Client: The target is a cupin type-2 domain-containing protein from Micromonospora.

Its sequence is: MQSTNPATTSGVATFDHWYDFTEGGPVHRALLPFPSTAPAPFEVARWSVAPNTSNDLDVHRSREVWIIVSGTGTLTFADQTGVLRAGDVAAFDSRVPHQIRNDGPDPLVAISVYWLQADD

The starting minibinder is: SNEILFKVLEGMFELSQNKPPEEKDPDEYGKKLEEQAEQVRELLELAEQIPNPKVRNALLAILQHNLDWLERRLEKNKKKKKKKKKKKK

Predicted complex (target, then binder):
């Protein structure tokens, strides 16, 4: 089992990297997939962070790109911080810790693309 | 306007949701891989039109990585078909 949605009402092996967690907290269940037999070595997810919340600190083997669609957030990655706005891109090498906090009044909406490389 | 960006992201999402092709039939497997590679090439062409250079460059790199992976799989499948053909003779 590569990924399941423990909070989901669906209960099935789920495709739901695209569902919206605007209710119930800042973090959706789009866990970083590891390649298995999938023909494409990347995954795409859309997620949001509610106002005045943050996602969980995340650390994983996969590399990841965040594309900010709307809103703003304060990114912490490794020991650094920076502000991301719509149109900004953040990229994280393998095992770089990253977390984002939404101190603004609107949902922070982003797209993740993440993948494993053989030498990660 | 973000219309092109969202078209590229929708296409990438669709590719990520594709059922893995079954390797049991090398002809069918190769056909599926080629179809996916063509889809990625189309997304690469569309992504070249993304105005924001940070976003454009990131997506081009990811799509190219995926295309390279597919082409390596196609080459392995070609060798597998050649080896299988030799054994049958």
């Amino acid at each position: 089992m590569q990924s399941t949605n423990p909070a989901t009402t669906s209960g099935v092996a789920t495709f739901d990297h695209w569902y919206d967690f605007t209710e119930g907290g800042p973090v959706h269940r789009a866990l970083l997939p590891f390649p298995s037999t999938a023909p494409a070595p990347f995954e795409v997810a859309r997620w949001s962070v509610a106002p005045n919340t943050s996602n969980d600190l995340d650390v994983h083997r996969s590399r990841e790109v965040w594309i900010i669609v709307s809103g703003t957030g304060t990114l912490t990655f490794a020991d650094q911080t920076g502000v991301l706005r719509a149109g900004d891109v953040a990229a994280f090498d393998s095992r770089v810790p990253h977390q984002i906090r939404n101190d603004g009044p609107d949902p922070l909406v982003a797209i993740s693309v993440y993948w494993l490389q053989a030498d990660d | 306007s973000n219309e092109i960006l969202f078209k590229v992201l929708e296409g990438m999402f669709e590719l990520s949701q594709n059922k893995p092709p079954e390797e049991k039939d090398p002809d069918e497997y190769g056909k599926k891989l080629e179809e996916q590679a063509e889809q990625v090439r189309e997304l690469l062409e569309l992504a070249e039109q993304i105005p924001n250079p940070k976003v454009r460059n990131a997506l081009l790199a990811i799509l190219q990585h995926n295309l390279d992976w597919l082409e390596r799989r196609l080459e392995k499948n070609k060798k597998k078909k050649k080896k299988k053909k030799k054994k049958k003779k």

Consultant: The structures and binding effects here, however plausible, are computed rather than measured.

Client: Could F13W boost the binder's predicted affinity?

Consultant: No, it is predicted to reduce binding, so Phe13 stays. That helix 1 residue rests against the target's Trp18, whereas the tryptophan variant cannot be placed reliably. The larger double ring may not fit.

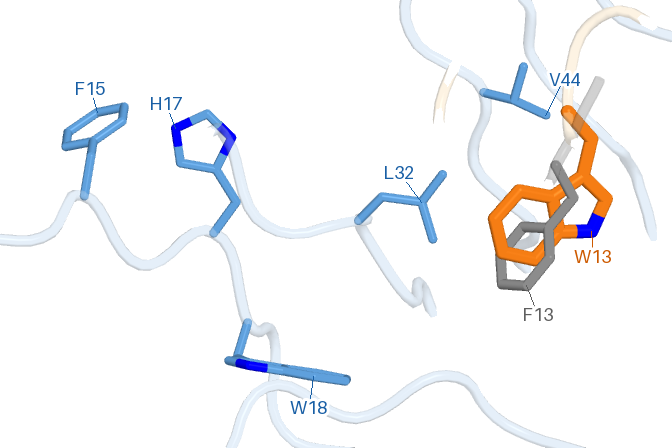
F13W near target Phe15, Trp18 and Val44, with the old side chain gray, the new one orange and target residues blue. Each close-up shows one of several predicted models, with close polar atoms joined by dashes; the discussion ignores those that don't recur across predictions.

Client: So if I introduce I62V, does predicted binding go down?

Consultant: Yes, it drops in the model, and the change is set aside. Ile62, in helix 3, nestles among the target's Val65, Val113 and Trp115. Valine leaves the binding arrangement uncertain, perhaps because this design needs the extra carbon against that hydrophobic patch.

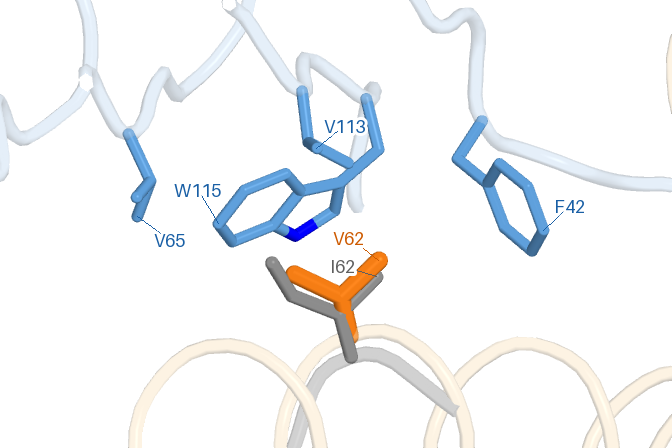
I62V overlaid on the earlier pose, with target Phe42, Val65, Val113 and Trp115.

Client: If the binder carried N66G, would its predicted binding get stronger?

Consultant: Yes, it is predicted to get much stronger, making this the best design so far. Asn66, in helix 3, lies against the target's Pro41 and Phe42, which glycine only grazes. The binder shifts, bringing its Lys19 onto target Ala38 and its Trp69 onto target Ala40. Removing a polar side chain plausibly lets it settle better around this nonpolar loop.

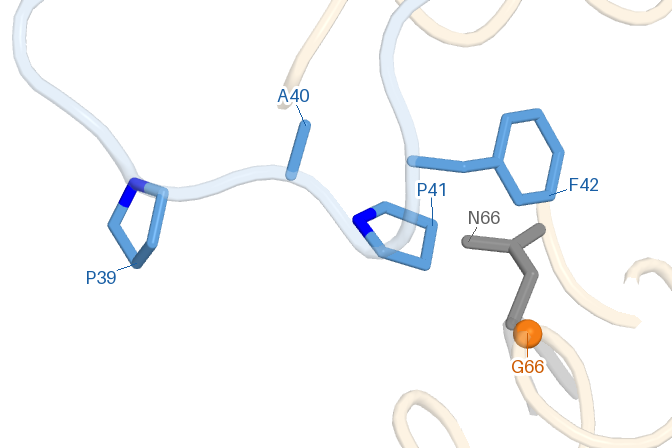
N66G beside target Pro39, Ala40, Pro41 and Phe42.

Client: Building on that, could F13M+E22I boost predicted affinity?

Consultant: No, binding is expected to fall, so neither is kept. Met13 retains the phenylalanine's contact with target Val44 but trades target Trp18 for Phe15. In the binder's loop, Ile22 reaches target Pro39, where Glu22 has no lasting partner. Either change could be responsible.

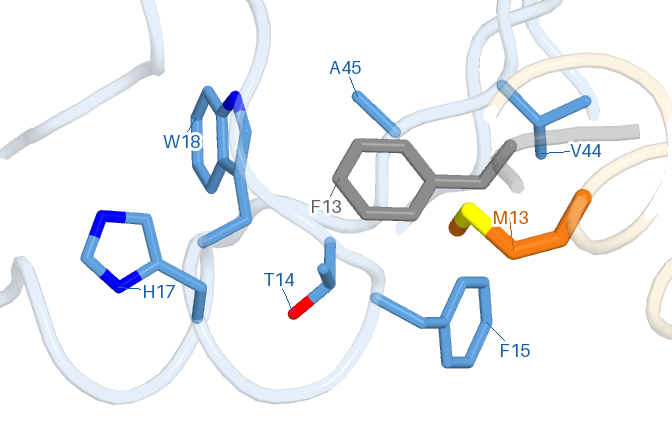
F13M with target Phe15, Trp18 and Val44.

Client: If I introduce S16P, does modelled binding go down?

Consultant: Yes, the predicted drop is large, and Ser16 stays. Both residues touch the target's Glu43, and proline adds its Ala40, but binder Lys19 loses its salt bridge to Glu43. Proline lacks a backbone amide hydrogen and may distort the end of helix 1.

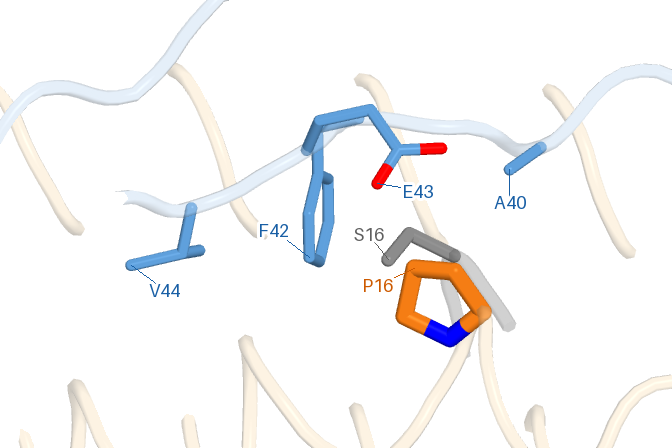
S16P with target Ala40, Phe42 and Glu43.

Client: If the binder carried F13E+P21Q, would predicted binding strengthen?

Consultant: No, it is computed to stay about the same, and the pair is left out. Glu13 loses target Trp18, keeps Val44 and forms a salt bridge with target Arg46, which may offset the missing ring. Binder loop position 21 merely swaps a glancing contact with target Ala38 for one with Ser36.

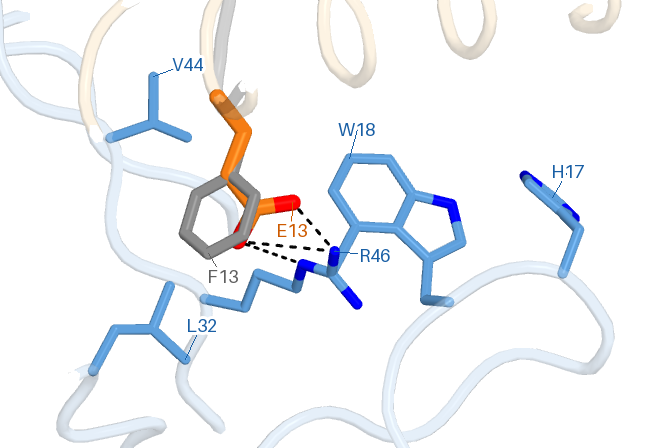
F13E with target Trp18, Val44 and Arg46.

Client: Could Q17F+R73I boost predicted affinity?

Consultant: No, the model has binding weaken, so both are dropped. Gln17 in helix 1 skims target Leu32, and Arg73 in helix 3 skims target Pro39. Neither hydrophobic replacement finds a stable partner. The binder also moves, and its Lys19 no longer sits snugly against target Ala38.

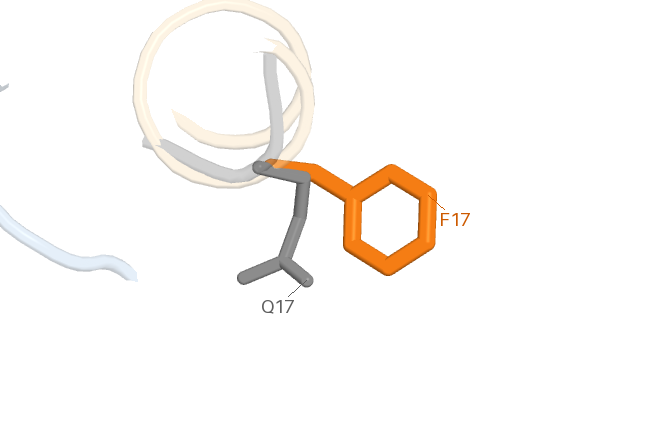
Q17F with the old binder overlaid on the new pose and no target residue near enough to draw.

Client: So if I introduce A61Y+I62V, does predicted binding go down?

Consultant: No, it goes up in the model, and both helix 3 changes join the best design so far. Ala61 has no regular contact, but Tyr61 leans on target Trp115 and hydrogen-bonds to target Gln117, a site suited to a ring with a polar tip. Val62 keeps the target's Phe42, Val113 and Trp115 but loses Val65, while binder Leu5 gains target Ile67.

I62V alone hurts in round two, so tyrosine may be compensating, or Gly66 may have altered the fit. Nothing isolates the tyrosine's share.

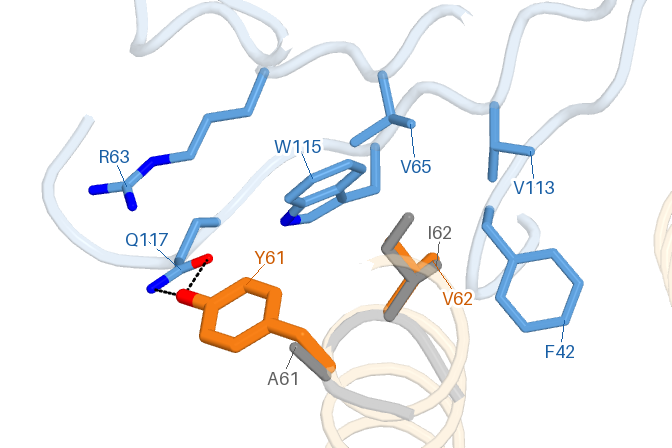
A61Y+I62V with target Phe42, Val65, Val113, Trp115 and Gln117.

Client: If the binder carried K19P, would modelled binding get stronger?

Consultant: No, it is predicted to stay about the same, so Lys19 remains. Both loop residues lie along the target's Ala38, Pro39 and Ala40. Proline gives up a hydrogen bond to the Ala38 backbone and the salt bridge to target Glu43, and binder Leu15 loses target Pro41. The contacts don't explain why this costs so little.

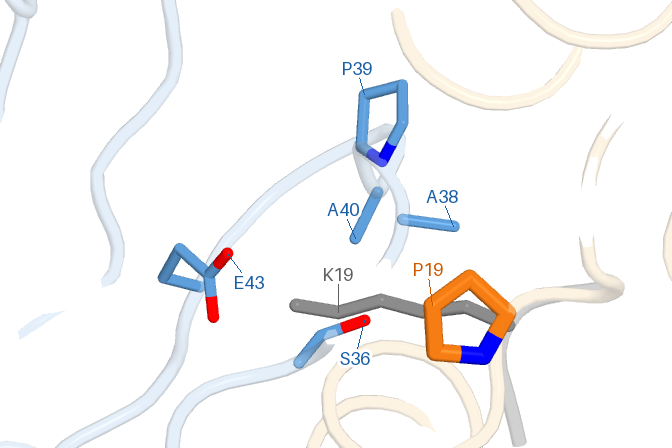
K19P with target Ala38, Pro39, Ala40 and Glu43.

Client: Could H65I raise predicted affinity?

Consultant: No, it is expected to reduce binding, and His65 stays. This helix 3 histidine touches target Trp115 and hydrogen-bonds to the backbone of target Pro41. Isoleucine keeps only the Trp115 contact. The binder also loses Leu15's contact with Pro41 and Tyr61's hydrogen bond to target Gln117, suggesting that histidine helps align this region.

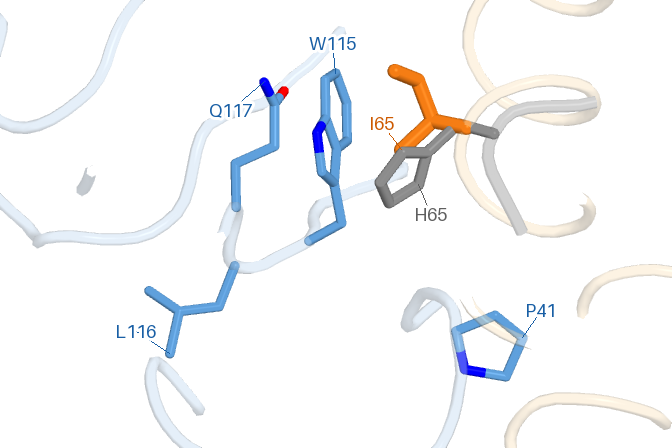
H65I with target Pro41, Trp115 and Gln117.

Client: If I introduce L5M, does computed binding go down?

Consultant: No, predicted binding rises, and Met5 enters the best design so far. In helix 1, Leu5 sits against target Ile67. Methionine only brushes it, while binder Leu9 gains contact there. The flexible side chain may let its neighbour settle, though the contacts offer no clear explanation.

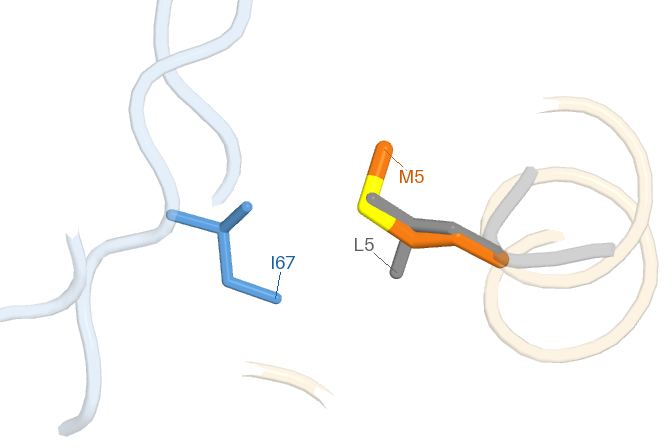
L5M beside target Ile67, with the old binder overlaid on the new pose.

Client: If the binder carried L15V, would predicted binding tighten?

Consultant: No, it would stay about level in the model, so Leu15 remains. Valine reaches the same target residues from helix 1, Pro41 and Phe42. Binder Leu70 and Arg73 pick up target Pro41 and Pro39 respectively, without evident benefit.

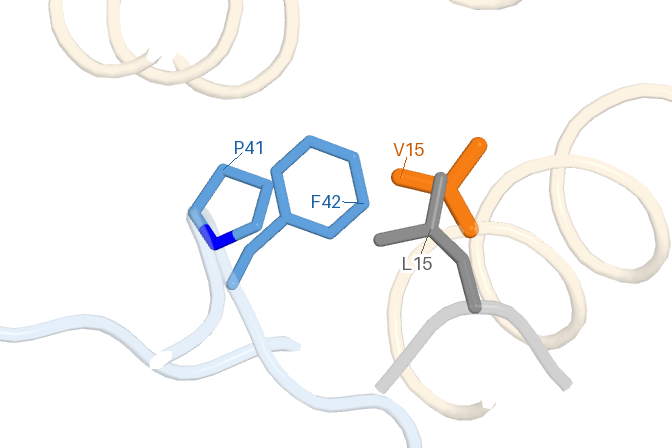
L15V with target Pro41 and Phe42.

Client: Could E14Q boost predicted affinity?

Consultant: No, binding is expected to stay level, and the change is left out. Neither side chain at this helix 1 position consistently meets the target, so the charge probably matters little.

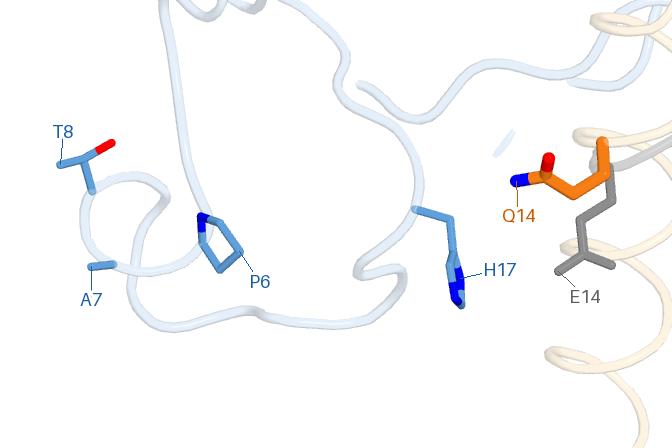
E14Q with target Pro6, Ala7, Thr8 and His17.

Client: So if I introduce K19P now, with Met5 present, does predicted binding go down?

Consultant: No, it holds steady in the model, and lysine is retained. Proline keeps the target's Ala38 and Ala40 and adds Pro39, but loses the Glu43 salt bridge, while binder Leu15 again leaves target Pro41. That salt bridge appears dispensable, so its loss alone probably doesn't explain S16P.

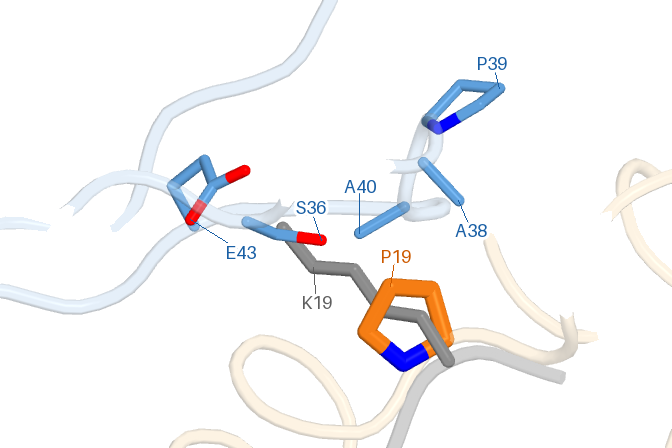
K19P with target Ser36, Ala38, Pro39, Ala40 and Glu43.

Client: If the binder carried E10D, would predicted binding get stronger?

Consultant: No, the computed binding is about the same, so Glu10 stays. It reaches from helix 1 to target Trp18, a contact the shorter aspartate cannot maintain and that seems to contribute little.

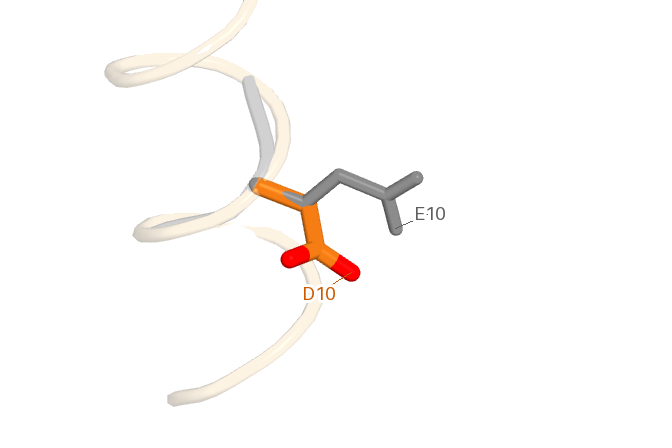
E10D with the old binder overlaid on the new pose and no target residue within drawing range.

Client: Could F13Y improve modelled affinity?

Consultant: No, binding is predicted to stay level, and Phe13 remains. Tyrosine meets the same target residues, Trp18 and Val44. Its similar ring apparently does the same job, with no gain from the hydroxyl.

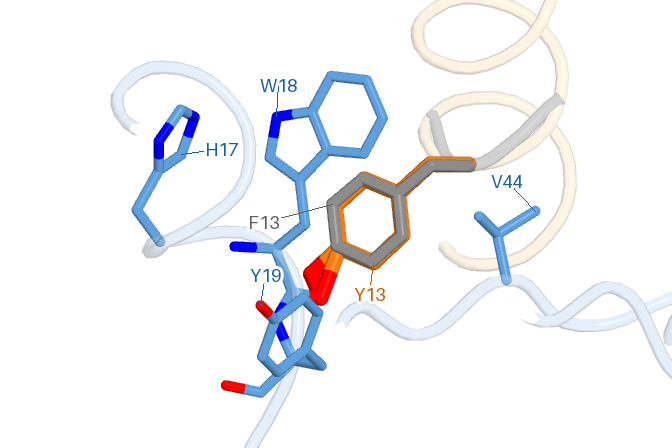
F13Y with target His17, Trp18, Tyr19 and Val44.

Client: If I introduce F6I, does predicted binding fall?

Consultant: No, it is expected to hold steady, and Phe6 is kept. Its ring extends from helix 1 to the target's Val69 and Ile111, whereas isoleucine makes no persistent contact. Those interactions may matter less than their appearance suggests.

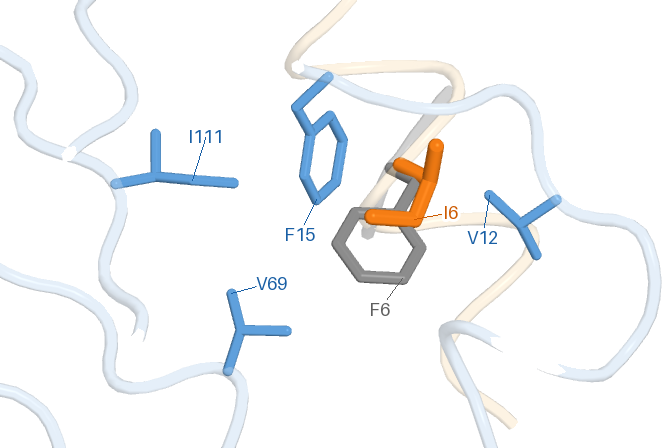
F6I with target Phe15, Val69 and Ile111.

Client: If the binder carried L9A, would modelled binding strengthen?

Consultant: No, the prediction is about the same, so Leu9 stays in helix 1. Leucine touches the target's Ile67 and Ile111, and alanine its Trp18 and Ile111. Binder Met5 also gains Ile111, perhaps making up for the smaller side chain.

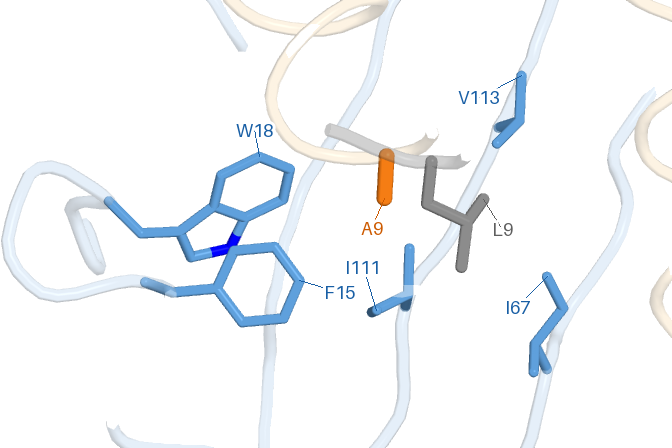
L9A with target Trp18, Ile67 and Ile111.

Client: Could L9K+S16N boost predicted affinity?

Consultant: No, it is predicted to weaken binding greatly, and neither is kept. Leu9 lies against target Ile67 and Ile111, and Ser16 against target Glu43, but the variant has no dependable placement. Lysine may bury a charge in a hydrophobic patch, or asparagine may crowd its site. This round cannot separate them.

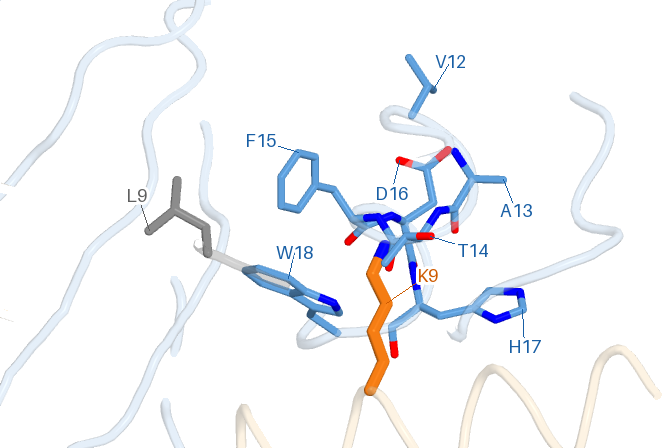
L9K overlaid on the earlier pose, with target Thr14, Phe15 and Trp18.

Client: Which design is best overall?

Consultant: The one carrying L5M+A61Y+I62V+N66G, predicted to bind far better than the start, with a confidently modelled interface.

Its sequence is: SNEIMFKVLEGMFELSQNKPPEEKDPDEYGKKLEEQAEQVRELLELAEQIPNPKVRNALLYVLQHGLDWLERRLEKNKKKKKKKKKKKK

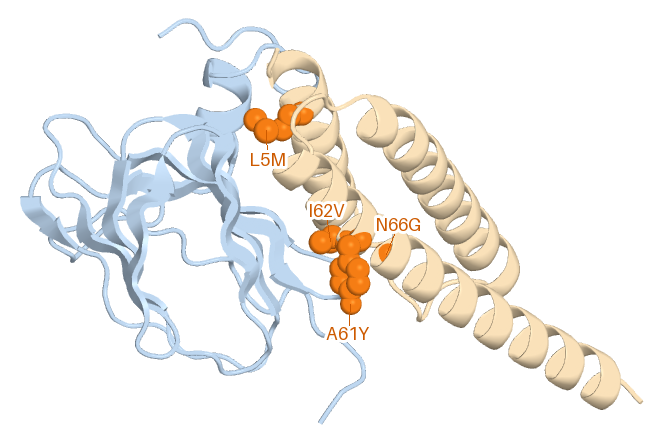
The final complex, with the target pale blue, the binder pale orange and side chains that differ from the start as orange spheres.

Client: What does this target want from a binder?

Consultant: The predictions favor a mostly hydrophobic face on helices 1 and 3. Binder Leu9, Met12, Val55, Leu59 and Val62 cover the patch around target Phe42, Ile67, Ile111 and Val113, and binder Trp69 covers target Pro39 to Pro41, although positions 12, 55, 59 and 69 are untested.

The clearest preference is for glycine over asparagine at binder position 66, against that target loop. The predictions also favor a hydrogen-bonding histidine at 65, a flexible methionine at 5, and Tyr61 paired with Val62 beside target Trp115. Phenylalanine or tyrosine suits binder position 13, while positions 6, 9, 10, 15 and 19 each tolerate a smaller residue.

They argue against proline at 16, tryptophan at 13, lysine at 9 combined with asparagine at 16, and hydrophobic additions at 17 and 73 that find no partner on the target.